Q: The target is ATP synthase subunit delta from Streptococcus sanguinis: MDKKQYAIIEKYALPFVQTVFEKGQQEDVFEKLSQIKAVFAETGLADFLSHIGISDHEKEKSLRLFQNSGSQLLDNLIEIVILNHREDLFYEIVLESQHQLEKISNEFEVTLRSVQPLTASQKEKIRPIIEQKMGLKVRSLKEELDSSLIGGFVISANNKTIDASIKRQLQVIKEKLK

The starting minibinder is: MSSVIEKIRENAKSLLEKLLKSDNPNIREKAKGLEEKLEEYEKSDSKSSIIAIVIIAIFAGLLLVFENK

In silico complex, binder last:
Amino acid sequence: MDKKQYAIIEKYALPFVQTVFEKGQQEDVFEKLSQIKAVFAETGLADFLSHIGISDHEKEKSLRLFQNSGSQLLDNLIEIVILNHREDLFYEIVLESQHQLEKISNEFEVTLRSVQPLTASQKEKIRPIIEQKMGLKVRSLKEELDSSLIGGFVISANNKTIDASIKRQLQVIKEKLK
Amino acid sequence: MSSVIEKIRENAKSLLEKLLKSDNPNIREKAKGLEEKLEEYEKSDSKSSIIAIVIIAIFAGLLLVFENK
């Protein structure tokens, strides 16, 4: 995505998110944005909206199905996107809006990479460690398996990474023996 | 274009198969109605059926999200 598209996406997302926060509706809107994301993931609607061969009328009709969301602010965002013919960027506007809400709340989805899945007990123990080390609240833990770590884990959120893998520890020891 | 619409149609079918197995009879009933409409529009093979397929897919996705609440 180029700088011109990012500027357009932010032009819609930032004022929307600021208004949501000012009216104290951030939790309701975050949930509704998550629901829209899930529908897009399940249907493939993002590719439909970005396809040059699909008319603005067809794209408009598909987006209007999300308007009776229960949030006047979200319904208004959708209307503005439609009126400005930016249906092709709607999914990206949703993603950016949710990211901005995460930044305001300091509550993020955290990715945990490990060799084997963690038990529920291990997840409960690691959550406060992540929050302390990264200075954030954990909204959810997303697990990804990565056998190349040899052991331990790597934690990622908000463009930050904590690498506590055995692979990393062996590399540190290897460097000390030089 | 037809690759994008075919993917949406396949996703809609997958969603409806899941929804027809729902414990909620209202969701099963709505999924059955959407399945019947999807079959009808697949036979028409017209450009006007494109948006109908997308609408069906969106409703199926919304039903799944509602069931998961």

A: All structures and binding effects discussed here are computed, not measured.

Q: What happens with Met1→Leu, Val4→Arg and Val65→Glu in the binder?

A: The variant is predicted to be very damaging, and has no reliable placement. In the parent sequence, Met1 rests against target His51, Gly53 and Ile54, Val4 against target Asp47, Phe48 and His51, and Val65 against target Gln35. Charges may fit poorly where valines supplied nonpolar contact.

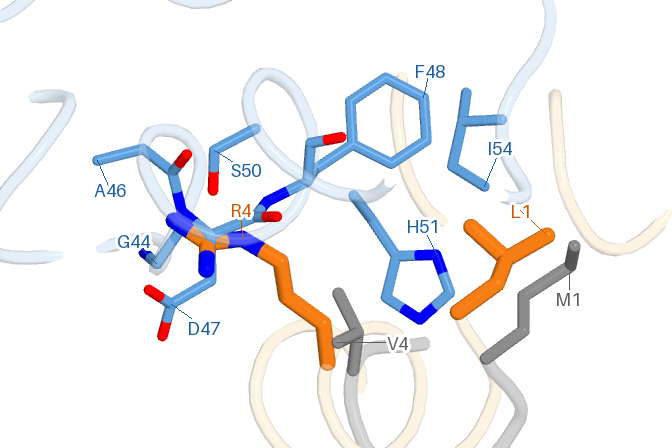
Val4→Arg and Met1→Leu, overlaid on the parent's pose near target Asp47, Phe48 and His51, with old side chains gray, new ones orange and target residues blue. Dashes in these pictures mark polar contacts in a single prediction; only those that persist from model to model count as bonds in the text.

Q: And Met1→Tyr, Gly61→Tyr and Lys69→His?

A: Predicted binding is greatly reduced, and the pose is uncertain. Binder Gly61 and Lys69 only graze target Val39 and Gln35, respectively. A tyrosine ring might not fit in glycine's place, though the other replacements could also be responsible.

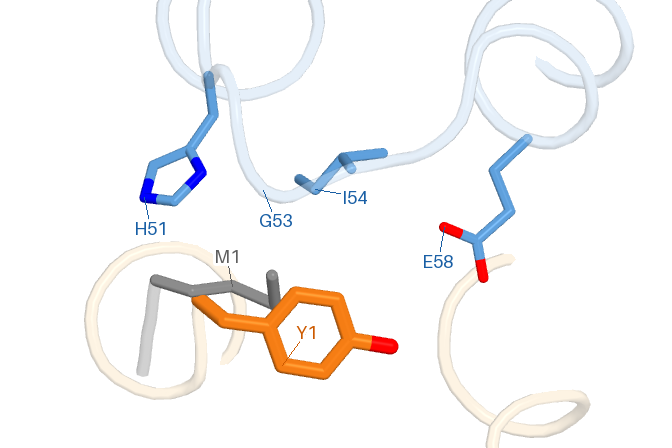
Met1→Tyr beside target His51, Gly53 and Ile54.

Q: What about Met1→Ile, Ile51→Val and Val54→Ala?

A: This scores far below the parent sequence, with no dependable pose. On the binder's third helix, Ile51 lies against target Glu58 and Lys61, and Val54 against target Phe48. Shortening both plausibly removes useful nonpolar surface.

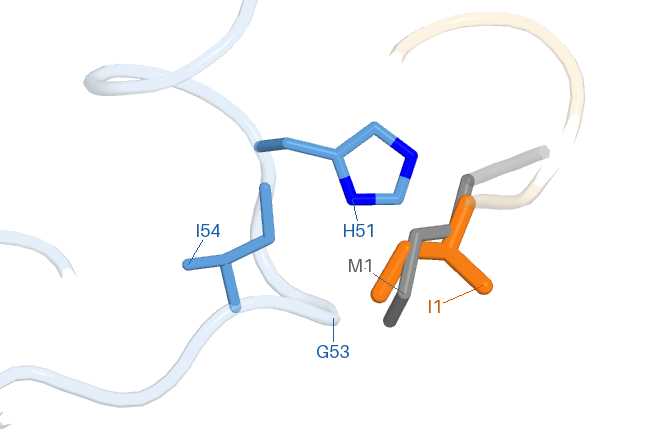
Met1→Ile near target His51, Gly53 and Ile54.

Q: How do Val54→Ile and Leu62→Ile fare?

A: They are computed to be highly unfavorable, leaving the binding position unresolved. The original side chains meet target Phe48 and Val39, respectively. Both replacements remain hydrophobic, which suggests that size and branching matter too.

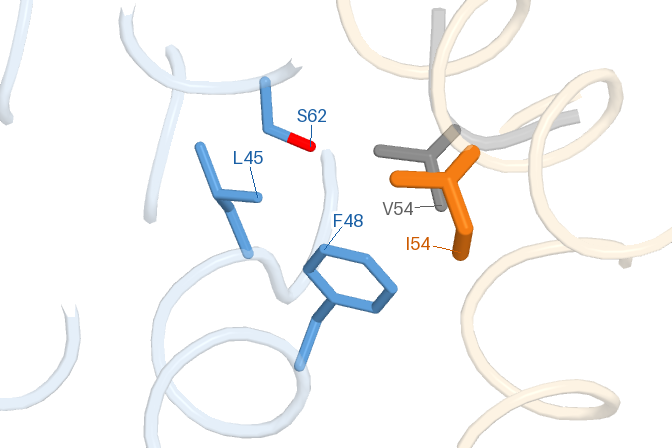
Val54→Ile with target Leu45, Phe48 and Ser62.

Q: What do Val4→Pro and Lys18→Arg do?

A: The pair is predicted to be advantageous, and becomes the parent sequence. Binder Pro4 keeps valine's contacts with target Phe48 and His51 but not Asp47; proline is often accommodated near a helix's start. Further along this first helix, Arg18 forms a salt bridge with target Glu42, which lysine only brushed. Either replacement could contribute.

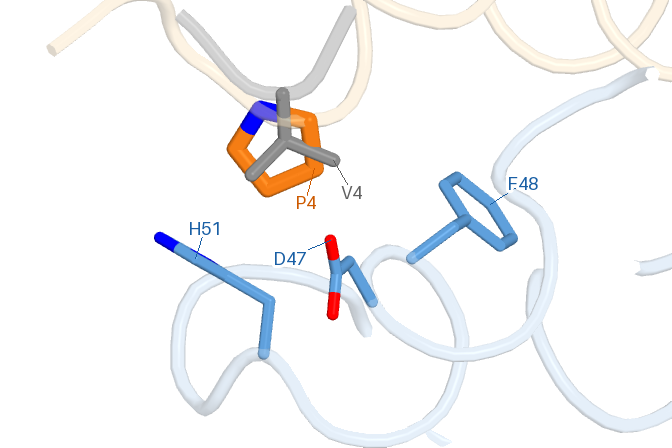
Val4→Pro beside target Asp47, Phe48 and His51.

Q: What follows from Lys47→Arg, Val54→Ala and Leu62→Arg?

A: The predicted effect is strongly negative. Binder Arg47 gains a salt bridge to target Glu58 and a hydrogen bond to the target's Gly53 backbone, and Ala54 still touches target Phe48. Arg62, however, trades leucine's contact with target Val39 for a hydrogen bond to the target's Leu65 backbone. The new polar links may not repay the lost hydrophobic surface.

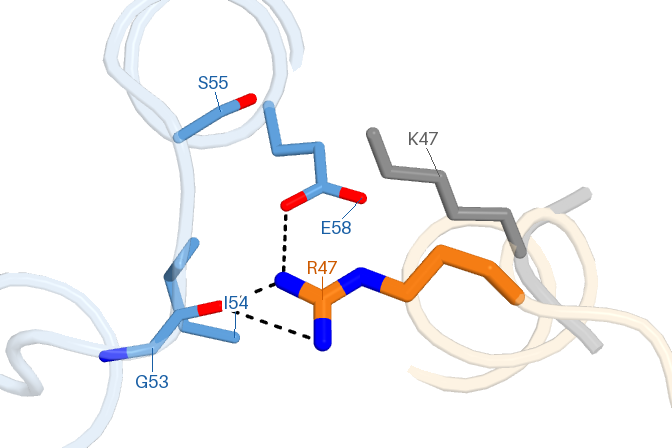
Lys47→Arg near target Gly53 and Glu58.

Q: And Lys7→Leu with Val65→Leu?

A: Predicted binding is sharply reduced. Binder Leu65 reaches target Ala38 as well as Gln35, but Leu7 cannot keep lysine's salt bridge to target Asp47 and only skims that area. Losing the charge pair is a plausible cause.

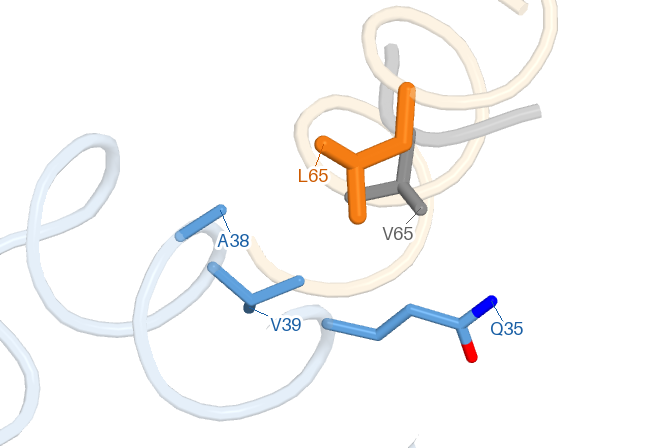
Val65→Leu with target Gln35, Ala38 and Val39.

Q: What about Pro4→Phe, Arg18→Gln and Ile50→Leu?

A: The variant scores far below the parent sequence and cannot be placed reliably. Glutamine lacks the charge that paired with target Glu42, and phenylalanine might crowd target Phe48 and His51. Binder Ile50 had only marginal contact with target Phe48 and Glu58.

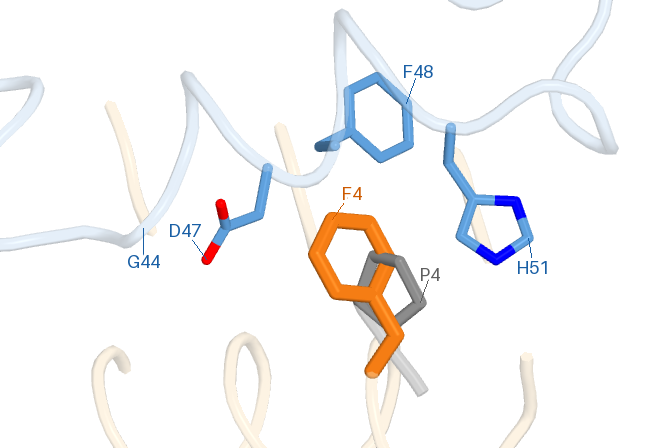
Pro4→Phe near target Asp47, Phe48 and His51.

Q: How do Ala57→Phe and Leu62→Phe compare?

A: They are predicted to be severely damaging, with no trustworthy pose. In the parent sequence, Ala57 sits against target Thr43 and Leu62 against target Val39. Aromatic rings may be too bulky where these helices meet.

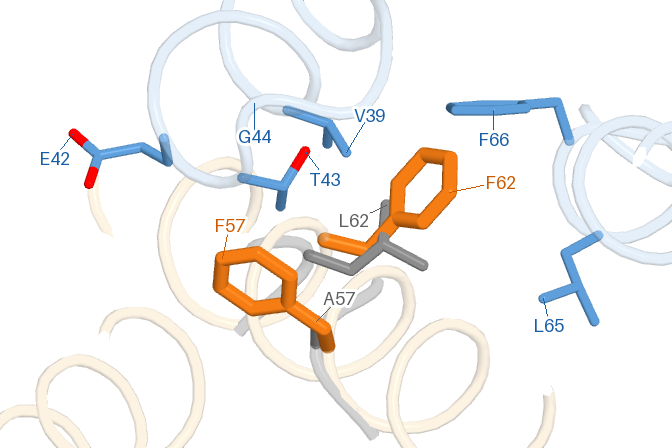
Ala57→Phe and Leu62→Phe near target Val39, Thr43 and Leu65.

Q: What happens with Lys7→Phe and Ile50→Asn?

A: The combination is computed to be very unfavorable. Binder Phe7 gives up the salt bridge to target Asp47 and merely grazes target Thr43. Asn50 keeps isoleucine's faint contact with target Glu58 but not Phe48. As with Leu7, the missing positive charge may matter.

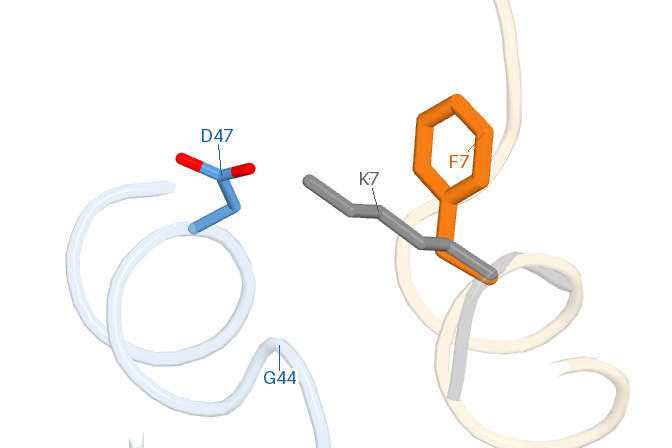
Lys7→Phe beside target Gly44 and Asp47.

Q: And Val54→Ala with Lys69→Leu?

A: The predicted effect is negative, and large. Binder Ala54 still meets target Phe48, but Ile51 loses target Lys61, while Pro4 gains target Asp47. At the binder's tail, Leu69 drops lysine's slight contact with target Glu31. Alanine perhaps fills the space beside Phe48 too loosely, though its effect is not isolated.

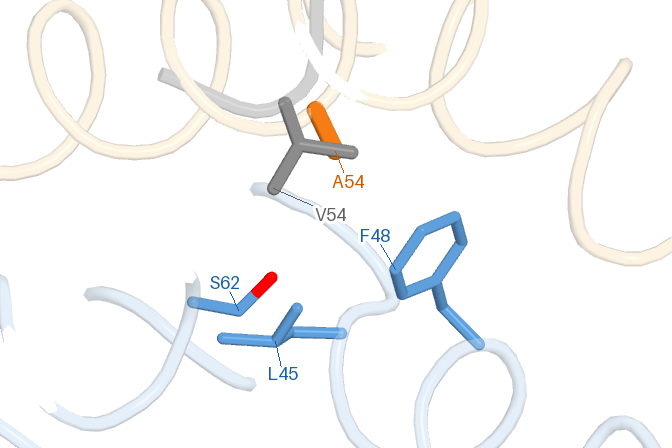
Val54→Ala with target Leu45, Phe48 and Ser62.

Q: What do Glu39→Lys and Ile51→Leu bring?

A: Predicted binding is improved, and both replacements enter the parent sequence. Binder Leu51 lies against target Lys61 as isoleucine did, and neighboring Ile50 now settles against target Phe48 and Glu58. Leucine may seat the helix better. Position 39, on the binder's second helix, has no lasting target contact either way, so contacts cannot explain its role.

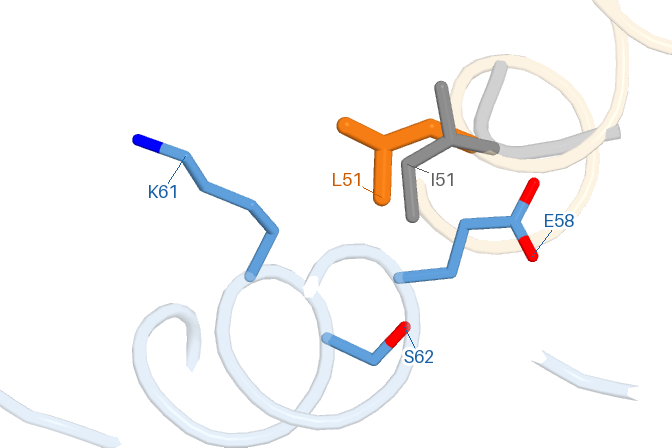
Ile51→Leu near target Glu58, Lys61 and Ser62.

Q: What about Glu36→Lys, Gly61→Ala and Lys69→Gln?

A: They are predicted to be tolerated, with essentially no change, so the parent sequence stays. Binder Ala61 and Ile58 gain contact with target Val39, while Val65 loses target Gln35, possibly an even trade. Lys36 remains off the interface and Gln69 at its edge.

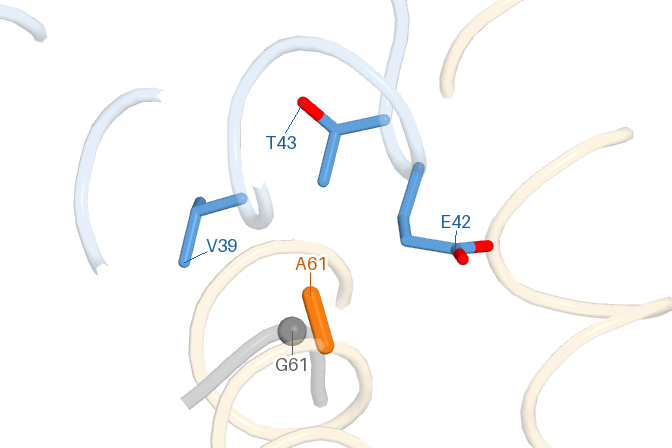
Gly61→Ala beside target Val39, Glu42 and Thr43.

Q: How do Pro4→Ile, Arg18→Tyr and Lys47→Ala fare?

A: Together they score far below the parent sequence. Binder Ile4 retains target Phe48 and His51 while exchanging Ile54 for Asp47, and Ala47, like lysine, hardly reaches target Glu58. Tyr18 forfeits the salt bridge to target Glu42, and Ile50 loses its packing. Those last two losses may explain the drop.

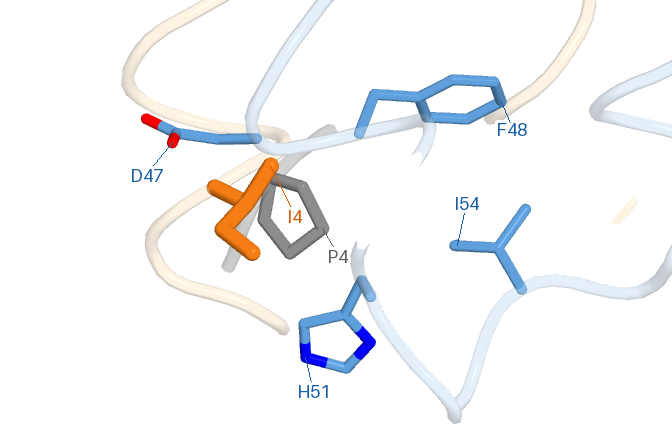
Pro4→Ile with target Asp47, Phe48, His51 and Ile54.

Q: And Leu51→Gln, Val54→Gln and Ile55→Met?

A: The predicted effect is heavily negative, and no convincing pose emerges. The original residues contact target Lys61, Phe48 and Leu65, respectively. Glutamines on this hydrophobic face would probably bury polar groups without suitable partners.

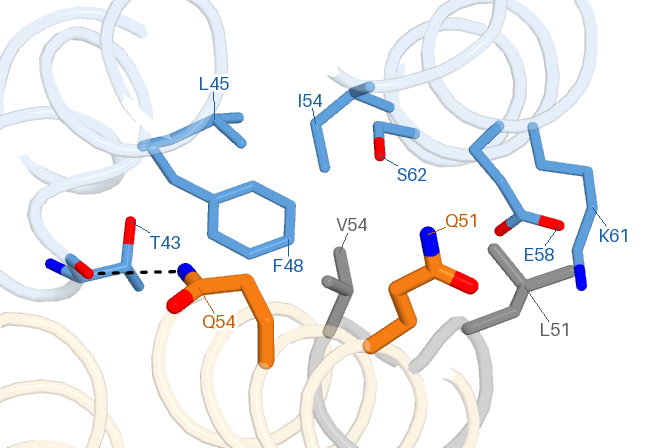
Val54→Gln and Leu51→Gln near target Phe48, Glu58 and Lys61.

Q: What comes of Lys7→Arg and Arg18→Thr?

A: Predicted binding is reduced by a wide margin. Binder Arg7 preserves the salt bridge to target Asp47, whereas short, neutral Thr18 loses the one to target Glu42. That points to position 18 as the likelier cause, consistent with the glutamine and tyrosine variants.

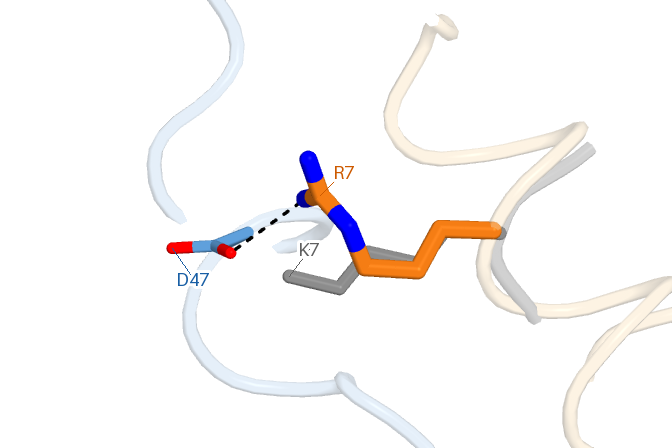
Lys7→Arg beside target Asp47.

Q: What about Ser14→Lys, Ile50→Arg and Ala60→Leu?

A: These are computed to be favorable, and are carried into the parent sequence. Binder Arg50 exchanges isoleucine's packing for a salt bridge to target Glu58 and a hydrogen bond to the target's Gly53 backbone. Binder Ile5, Asn11 and Leu51 gain contact with target Ile54, Glu42 and Glu58, respectively, while Ala57 loses target Thr43. Arginine is the apparent contributor, though Lys14 and Leu60, both without persistent target contacts, could act indirectly.

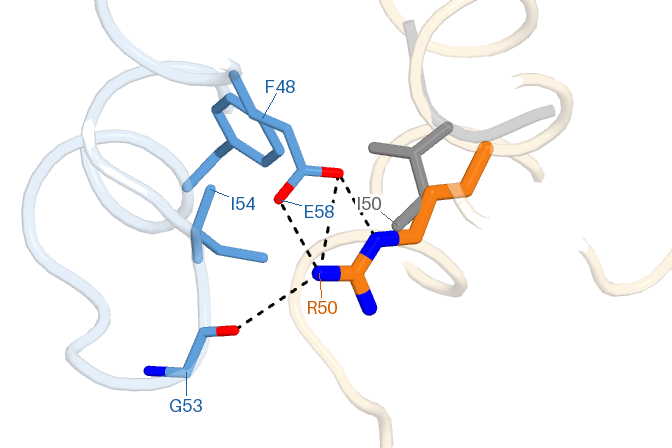
Ile50→Arg with target Phe48, Gly53, Ile54 and Glu58.

Q: And Ile58→Leu with Leu64→Ile?

A: This pair is predicted to be highly damaging. Binder Leu58 keeps target Leu45, Ser62 and Leu65 but exchanges Phe66 for Thr43, while Ile64 still meets target Glu42. Binder Asn11 and Leu51 lose their newly gained contacts, although Val65 picks up target Ala38. Isoleucine's shape at 58 may suit this hydrophobic pocket better.

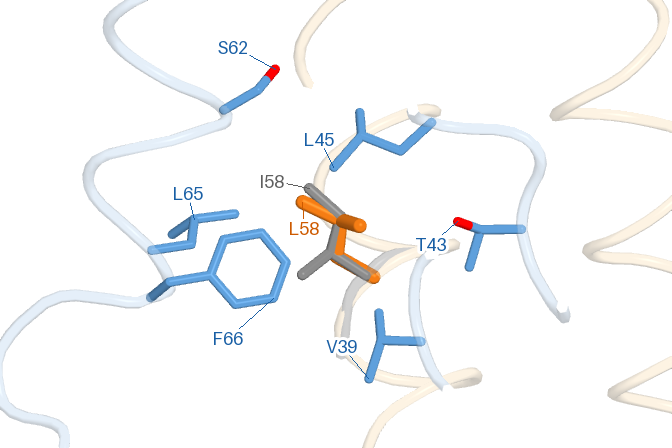
Ile58→Leu among target Leu45, Ser62, Leu65 and Phe66.

Q: Which design is best overall?

A: The one combining Val4→Pro, Ser14→Lys, Lys18→Arg, Glu39→Lys, Ile50→Arg, Ile51→Leu and Ala60→Leu. It scores far above the start, with a confidently predicted interface: MSSPIEKIRENAKKLLERLLKSDNPNIREKAKGLEEKLKEYEKSDSKSSRLAIVIIAIFLGLLLVFENK

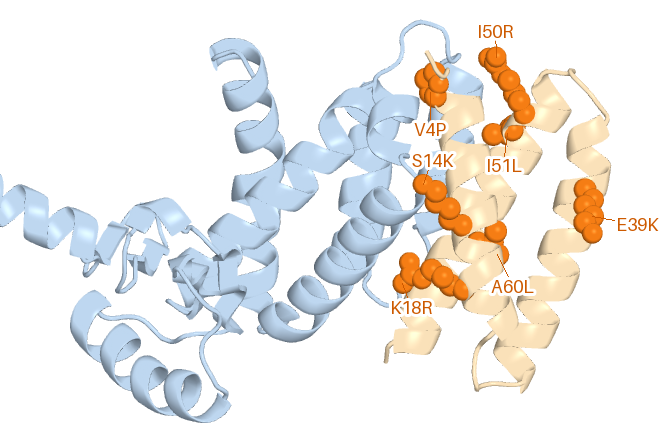
The final complex, with the target pale blue, the binder pale orange and side chains that differ from the start as orange spheres.

Q: What does this target want from a binder?

A: The predictions favor a closely fitted, aliphatic face. Binder Pro4, Ile5, Ile8 and Val54 gather around target Phe48, and Ile58 sits among target Leu45, Ser62, Leu65 and Phe66. Binder Leu51, Ile55, Leu62 and Val65 extend the face to target Lys61, Leu65, Val39 and Gln35, respectively.

Around it, they favor binder Arg18 paired with target Glu42, Arg50 with target Glu58, and Asn11 hydrogen-bonded to the target's Thr43 backbone. A positive charge at binder position 7 also seems worth keeping, although its bridge to target Asp47 is not among the final design's main contacts.

They disfavor variants that remove those charges, put aromatic or polar side chains into the hydrophobic face, or reshape binder positions 54, 58 and 62. Because replacements always came in combination, these preferences remain inferences.